Mutating a minibinder against a Beggiatoa ferredoxin subunit

The target was the ferredoxin subunit of nitrite reductase and ring-hydroxylating dioxygenase from Beggiatoa.

Target sequence: MKTPEQWIKVCPSDALIDRRHIIKEVLYDNQPESIIICRFEGQCYAYINRCVHMPKRLNCEHDIIFDLSGKFLRCSMHGIIYTPDTGTSQSTMCNGEQLKAVKVTEKEGMIYLNDKHIHELTK

Starting binder sequence: GEEEDDEYMELNPKETKLSVFLYNFIRDNYSELIRKLKPGITGFQLSRLIERIAPRIIKRLRQ

Modelled complex:
């Protein structure tokens, strides 16, 4: 008997305010993985928490991810900045590379990860 | 209380372009020099230091 695809609760909608983020640990294709979920200009976006230039979590050195302007996500180790709505790197040397997007849905006051690659860690 | 360095500043599109350019230019070209001037600085501290430069320039341009 196959289990149905699971929508994984992240947090209530009002717990993730604009220019803030949450980290959720999951299984991605059966491997432990960290997901970053953020709100930018009212909308939720989710990405694999892995910098495009080095296999490091964006928050590996510190959990402040939005830059001082509030317009970009920043890797805490190397300072690469990304647009929150597309995950696109703004580095002049690697311009155009993107964080790997993960499906996130906000409905009825709750934020969920509902990506086919993602399952709850507690199994 | 008169220390305003970490206050968000809403930037228009041209100011945003300048900010991104300055941040990337300094990070890409002067990070090694900065690490020599301050041994042990973390990547996060370095990024925070660099990101504060554009707001200071923009504040002067707006005056």
């Amino acid at each position: 008997m196959k289990t149905p695809e699971q929508w994984i609760k992240v947090c209530p909608s009002d717990a993730l305010i604009d220019r803030r983020h949450i980290i959720k640990e999951v299984l991605y294709d059966n491997q432990p993985e960290s997901i970053i979920i953020c709100r930018f200009e009212g909308q939720c976006y989710a990405y694999i928490n892995r910098c495009v230039h080095m296999p490091k979590r964006l928050n590996c050195e510190h959990d402040i991810i939005f830059d001082l302007s509030g317009k970009f996500l920043r890797c805490s180790m190397h300072g690469i900045i990304y647009t929150p709505d597309t995950g696109t790197s703004q580095s002049t040397m690697c311009n155009g590379e993107q964080l790997k997007a993960v499906k996130v849905t906000e409905k009825e006051g709750m934020i969920y990860l509902n990506d086919k690659h993602i399952h709850e860690l507690t199994k | 209380g008169e220390e305003e360095d970490d206050e968000y500043m809403e930037l228009n599109p041209k100011e945003t372009k300048l900010s991104v350019f300055l941040y990337n230019f300094i990070r890409d070209n002067y990070s090694e020099l900065i690490r020599k001037l301050k041994p042990g600085i973390t990547g996060f501290q370095l990024s925070r230091l660099i990101e504060r430069i554009a707001p200071r320039i923009i504040k002067r341009l707006r005056q």

All structures and binding effects described here are model predictions, and experiments might show something different.

The first mutant, Ser19→Tyr + Arg27→Phe, ranked far higher than the starting binder. Both positions lie in helix 1. Ser19 had made no lasting contact, whereas the tyrosine hydrogen-bonded to the target's Asp67 and lay against Ser69 and Phe72. Phe27 kept the arginine's contact with target Gly79 and added His78. Both rings probably covered more surface, though their contributions could not be separated. This mutant became the parent sequence.

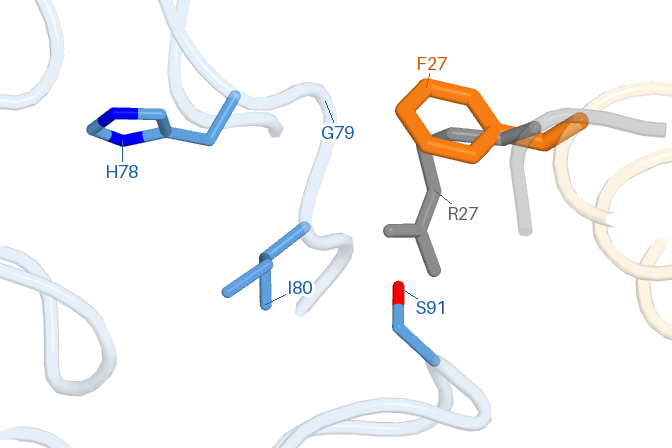
Arg27→Phe near target His78 and Gly79, with the old side chain in gray, the new one in orange and target residues in blue. These views use one predicted model apiece and draw its polar contacts as dashes; the text follows the consensus of the predictions, so the two can differ.

Glu32→Asp + Gly43→Asn + Leu49→Lys gave a poorer predicted binder and was set aside. Positions 32 and 49 had no stable contact with the target before or after. In helix 2, Asn43 added hydrogen bonds to the target's Glu61 and Met77 backbone, while neighboring Phe44 lost its backbone bond to target Ser76. These contacts did not clearly explain the decline.

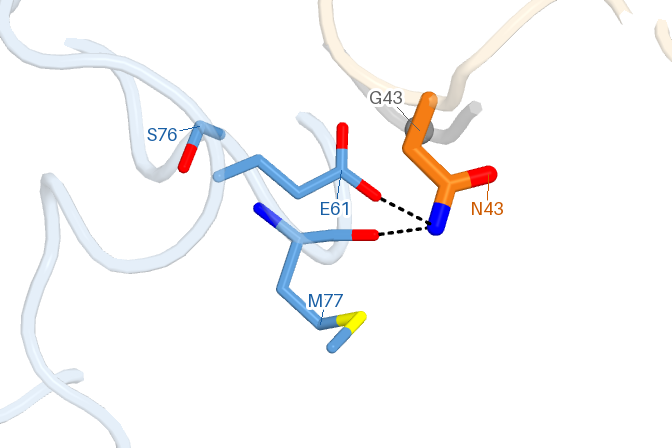
Gly43→Asn beside target Glu61, Ser76 and Met77.

With Glu32→Asp + Gly43→Asn + Ser47→Trp, the design ranked higher. Ser47 in helix 2 had touched only the target's Arg74. The tryptophan spread across Arg74 and Ser76 through Gly79, hydrogen-bonding to the backbone of Ser76 and Met77, while Asn43 bonded to target Glu61. Since the other two mutations had also been in the preceding mutant, the broad indole was the likeliest source of the gain, although leaving Leu49 intact may have mattered too. All three were carried forward.

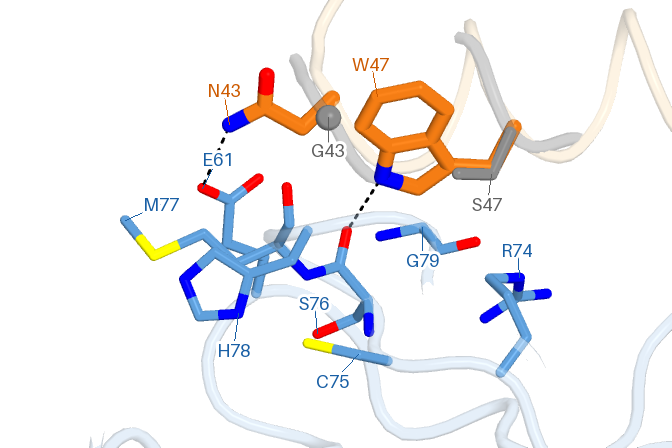
Ser47→Trp and Gly43→Asn with target Glu61 and the stretch from Arg74 to Gly79.

Asp28→Leu + Arg48→Met + Glu51→Ala ranked far lower, and no reliable complex was predicted. In the parent sequence, Asp28 of helix 1 hydrogen-bonded to the target's Thr92, and Arg48 of helix 2 rested on Leu68. Nearby Glu51 formed a salt bridge with target Arg74 and a hydrogen bond to the Leu68 backbone. The nonpolar replacements could make none of those polar bonds, but the loss could not be assigned to any one.

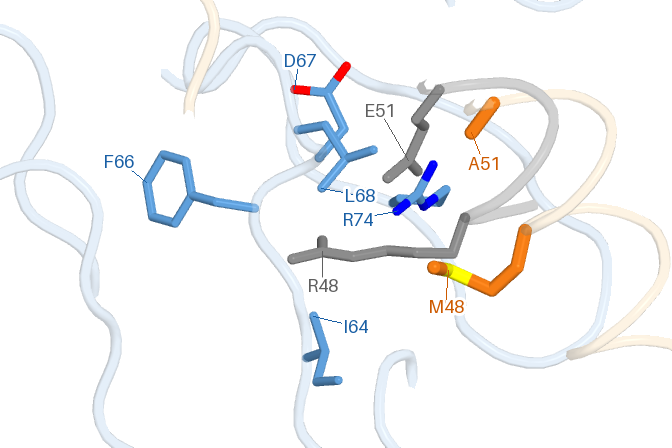
Glu51→Ala and Arg48→Met near target Asp67, Leu68 and Arg74.

Asp6→Glu + Tyr8→Leu + Val20→Asp was also a much poorer predicted binder. In the binder's N-terminal loop, position 6 lost a glancing contact, and Leu8 touched target Leu68 and Ser69 where the tyrosine had touched Arg19 and Ser69. In helix 1, Asp20 put a carboxylate against the target's Phe72, plausibly a costly substitute for hydrophobic valine. The binder's Asn24 and Asn43 also lost their hydrogen bonds to target Gln90 and Glu61, respectively.

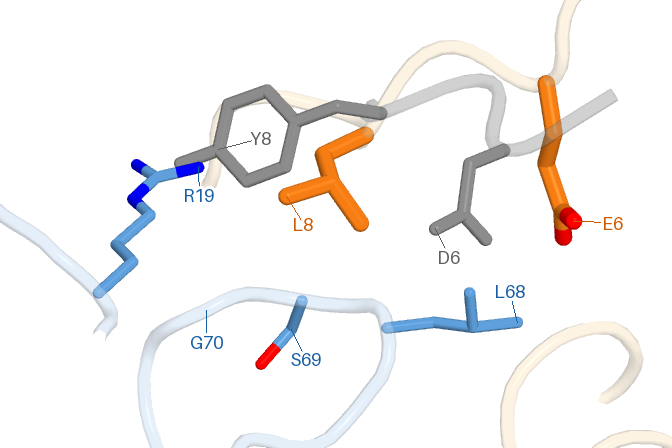
Tyr8→Leu and Asp6→Glu with target Arg19, Leu68 and Ser69.

The ranking fell with Glu7→Arg + Tyr23→Phe. Loop position 7 only grazed the target's Leu68 with either charge. In helix 1, Phe23 still lay against target Ile81 but lacked the hydroxyl needed for the tyrosine's hydrogen bond to the Gly79 backbone. That missing bond seemed the more likely cause, and the parent sequence stayed as it was.

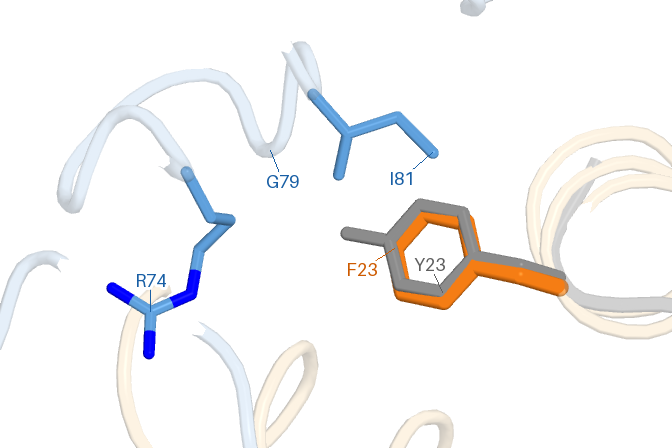
Tyr23→Phe next to target Gly79 and Ile81.

Asn43→Ser + Phe44→Tyr likewise ranked below the parent sequence. The shorter serine kept its contact with the target's Met77 but bonded to Glu61 only through its own backbone. Tyr44 sat against target His62, Ile64 and Arg74, as the phenylalanine had, and traded a backbone bond with Ser76 for one with Glu61. Its hydroxyl found no partner, so it may have added polarity without compensation.

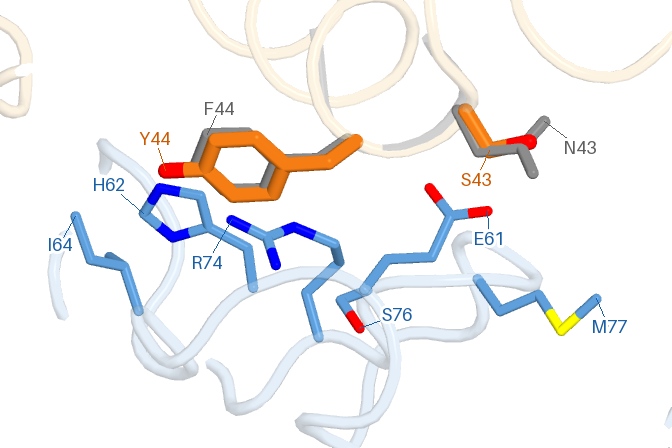
Phe44→Tyr and Asn43→Ser among target Glu61, His62, Ile64 and Met77.

Predicted binding was far poorer for Glu7→Gly + Asp28→Tyr + Glu51→Ala, which could not be placed on the target with confidence. Glu7 had been marginal, but the other mutations again removed the carboxylates that engaged target Thr92 and Arg74. Because both went together, either could have been responsible.

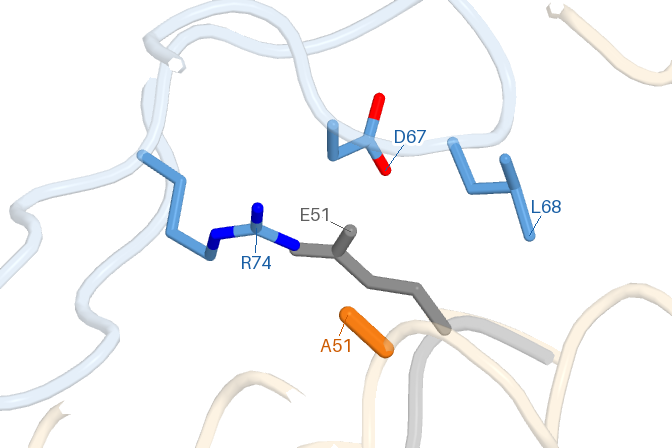
Glu51→Ala with target Asp67, Leu68 and Arg74.

Asp6→Glu + Glu10→Ile + Glu51→Ala ranked far lower as well, again without a dependable binding mode. Asp6 had scarcely touched the target, while isoleucine at loop position 10 could not make the glutamate's salt bridge to target Lys71. Asp28 was intact this time, leaving Glu51→Ala as the one mutation common to all three unplaced mutants. This suggested that Glu51 anchored helix 2, despite lying close to the target's like-charged Asp67.

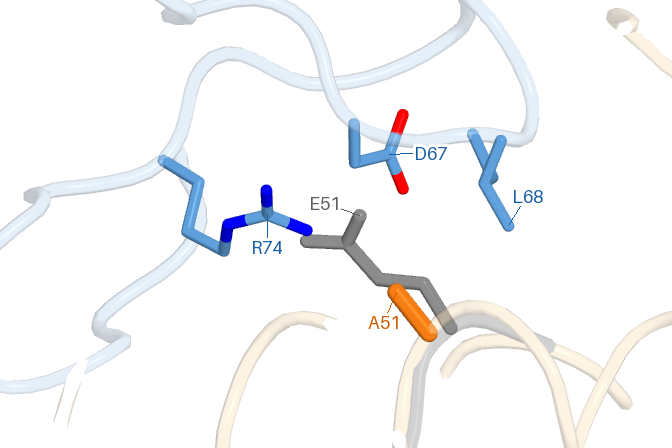
Glu51→Ala shown against target Asp67, Leu68 and Arg74.

Glu2→Asp + Glu10→Asp + Pro55→Leu produced a better predicted binder. Position 2 stayed clear of the target, and Asp10 preserved the salt bridge to its Lys71. Pro55 had made no stable contact, whereas the leucine reached target Leu68 and Ser69. Added hydrophobic contact and removal of a proline from helix 2 could both have helped, though this mutation was not tested alone. The gain came despite Phe44 losing its backbone bond to target Ser76, and this mutant became the new parent sequence.

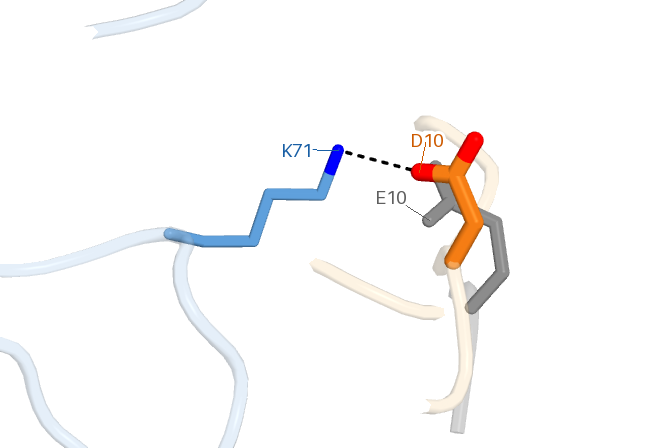
Glu10→Asp beside target Lys71.

Tyr23→Phe + Arg48→Asn + Glu51→Asp ranked far below the new parent sequence. Phe23 lost the hydrogen bond to the target's Gly79 and now only brushed Ile81. Asn48 still touched target Leu68 but gave up a bond that the arginine had been making to the Phe66 backbone. Asp51 kept both the Arg74 salt bridge and the Leu68 hydrogen bond, so holding those two was not enough.

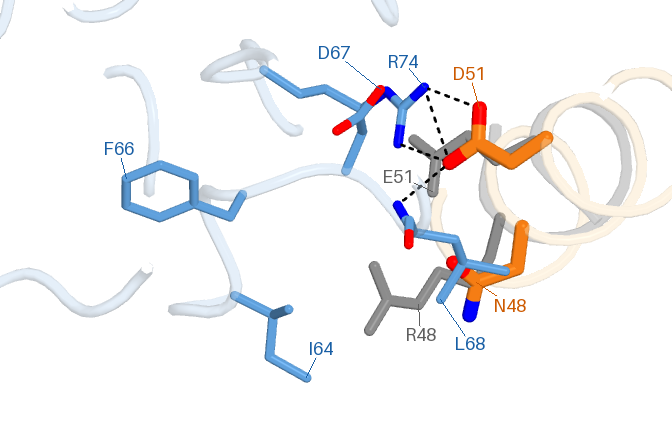
Glu51→Asp and Arg48→Asn near target Phe66, Leu68 and Arg74.

Asn43→Asp + Glu51→Leu + Leu55→Phe was a far poorer predicted binder, with no credible docked structure. All three mutations lay in helix 2. Asp43 would have faced the target's Glu61 with a like charge, Leu51 could not pair with Arg74, and Phe55 would have brought more bulk against Leu68 and Ser69. Any of these might have disrupted the fit.

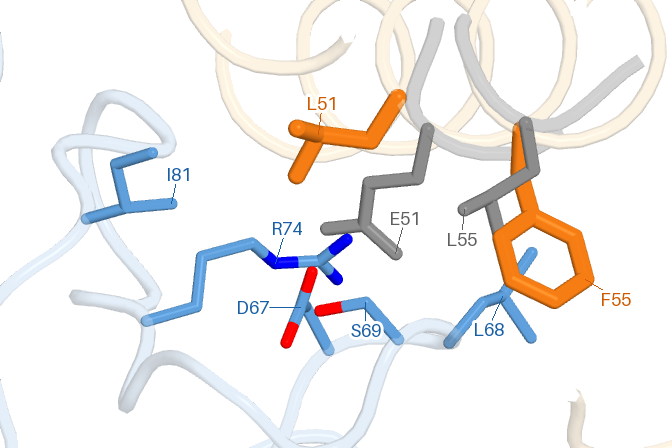
Glu51→Leu and Leu55→Phe with target Leu68, Ser69 and Arg74.

A large drop in rank followed Tyr8→His + Phe27→Val + Glu51→Pro. His8 kept the contact with the target's Arg19, but the smaller Val27 no longer reached Gly79. Pro51 touched target Leu68 without either of the glutamate's polar bonds, and it may also have distorted helix 2. Elsewhere, the binder's Asp10 lost its salt bridge and Trp47 lost its bond to target Ser76.

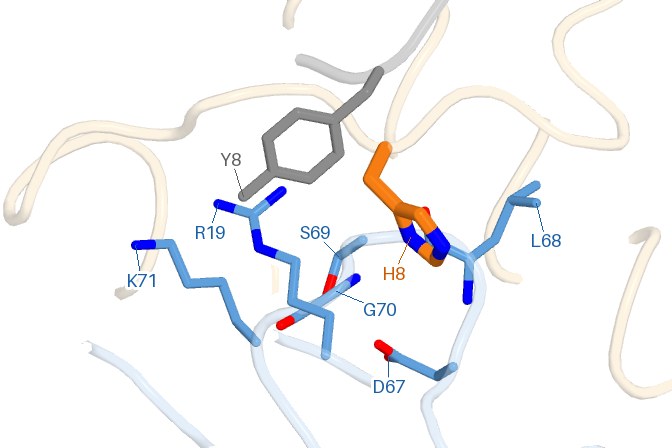
Tyr8→His near target Arg19, Ser69 and Gly70.

Leu11→Gln + Glu51→Asp ranked lower. In the loop, Gln11 lost the backbone hydrogen bond that leucine had made to the target's Lys71. Asp51 again kept its polar bonds but no longer packed against target Asp67, and the binder's Asn43 came away from Glu61 and Met77. The shorter acid may have shifted helix 2, although the loop mutation could equally have caused the decline.

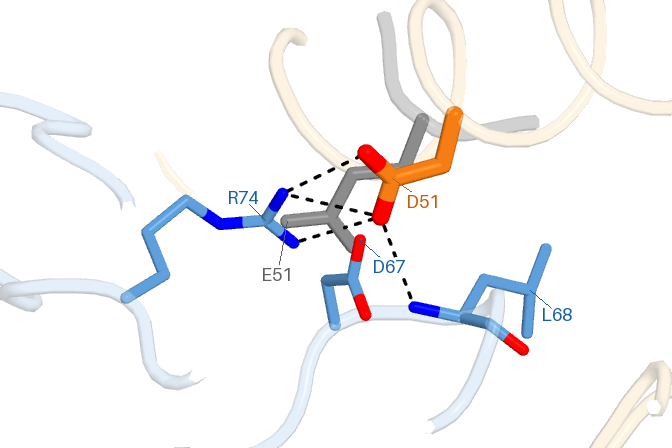
Glu51→Asp among target Asp67, Leu68 and Arg74.

Val20→Thr + Arg48→Glu + Glu51→Val gave a poorer predicted binder. The more polar Thr20 only skimmed the target's Phe72. Glu48 lost the arginine's contacts with target Phe66 and Leu68 and made little of the opposite charge on Arg74. Val51 kept only a contact with Leu68. The decline was milder than with alanine, leucine or proline at 51, so losing that salt bridge could not by itself explain the larger falls.

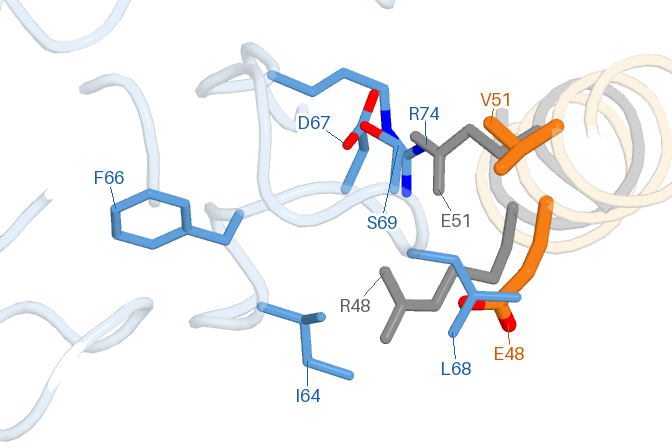
Glu51→Val and Arg48→Glu near target Phe66, Leu68 and Arg74.

Leu11→Phe + Asn43→Gly ranked lower than the parent sequence. Phe11 lay against the target's Ser69 and Lys71 but lost the backbone bond to Lys71. Gly43 made no lasting contact, and the binder's Trp47 lost both hydrogen bonds to the target backbone. Asn43 may therefore have helped seat the tryptophan, though the two mutations were not separated.

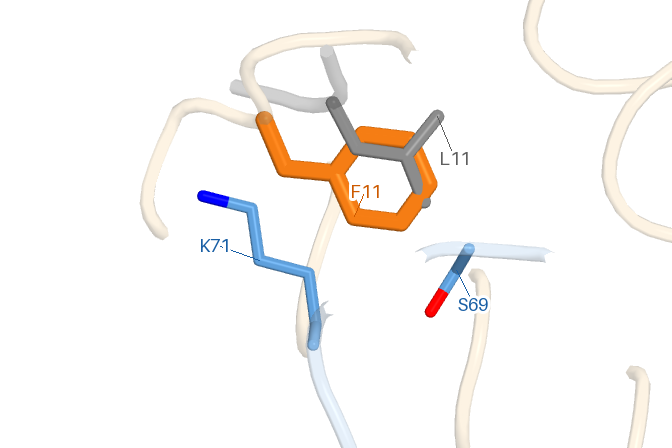
Leu11→Phe beside target Ser69 and Lys71.

The best design overall was thus the parent sequence established by Glu2→Asp + Glu10→Asp + Pro55→Leu, which also carried Ser19→Tyr, Arg27→Phe, Glu32→Asp, Gly43→Asn and Ser47→Trp. It ranked far higher than the starting binder, and its interface was predicted with confidence.

Final binder sequence: GDEEDDEYMDLNPKETKLYVFLYNFIFDNYSDLIRKLKPGITNFQLWRLIERIALRIIKRLRQ

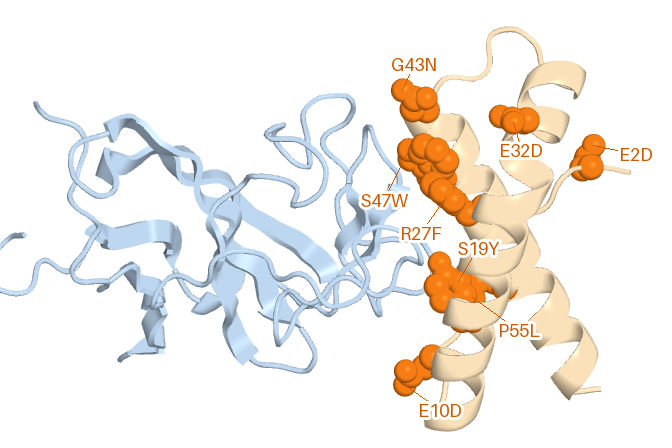
The whole final complex, with the target in pale blue, the binder in pale orange and side chains that differ from the start as orange spheres.

Taken together, the predictions favored large side chains that covered the target's surface, several of them also making hydrogen bonds. In binder helix 1, that meant tyrosine at 19 for target Asp67 and Phe72, tyrosine at 23 for the Gly79 backbone and phenylalanine at 27 over Gly79, along with nonpolar valine at 20 against Phe72 and aspartate at 28 for Thr92. In helix 2, they favored tryptophan at 47 across target Arg74 to Gly79, asparagine at 43 for Glu61, phenylalanine at 44 against His62 and Ile64, and arginine at 48 and leucine at 55 against Leu68. Glutamate at 51, linking target Arg74 and the Leu68 backbone, had the most consistent support, since every mutant that replaced it ranked lower. In the binder's loop, an acid at 10 and leucine at 11 suited target Lys71.

The predictions argued against replacing Glu51, even with aspartate, removing the Tyr23 hydroxyl, making position 20 polar or shrinking positions 27 and 43. Every mutation was made alongside others, so these single-position preferences remained inferences.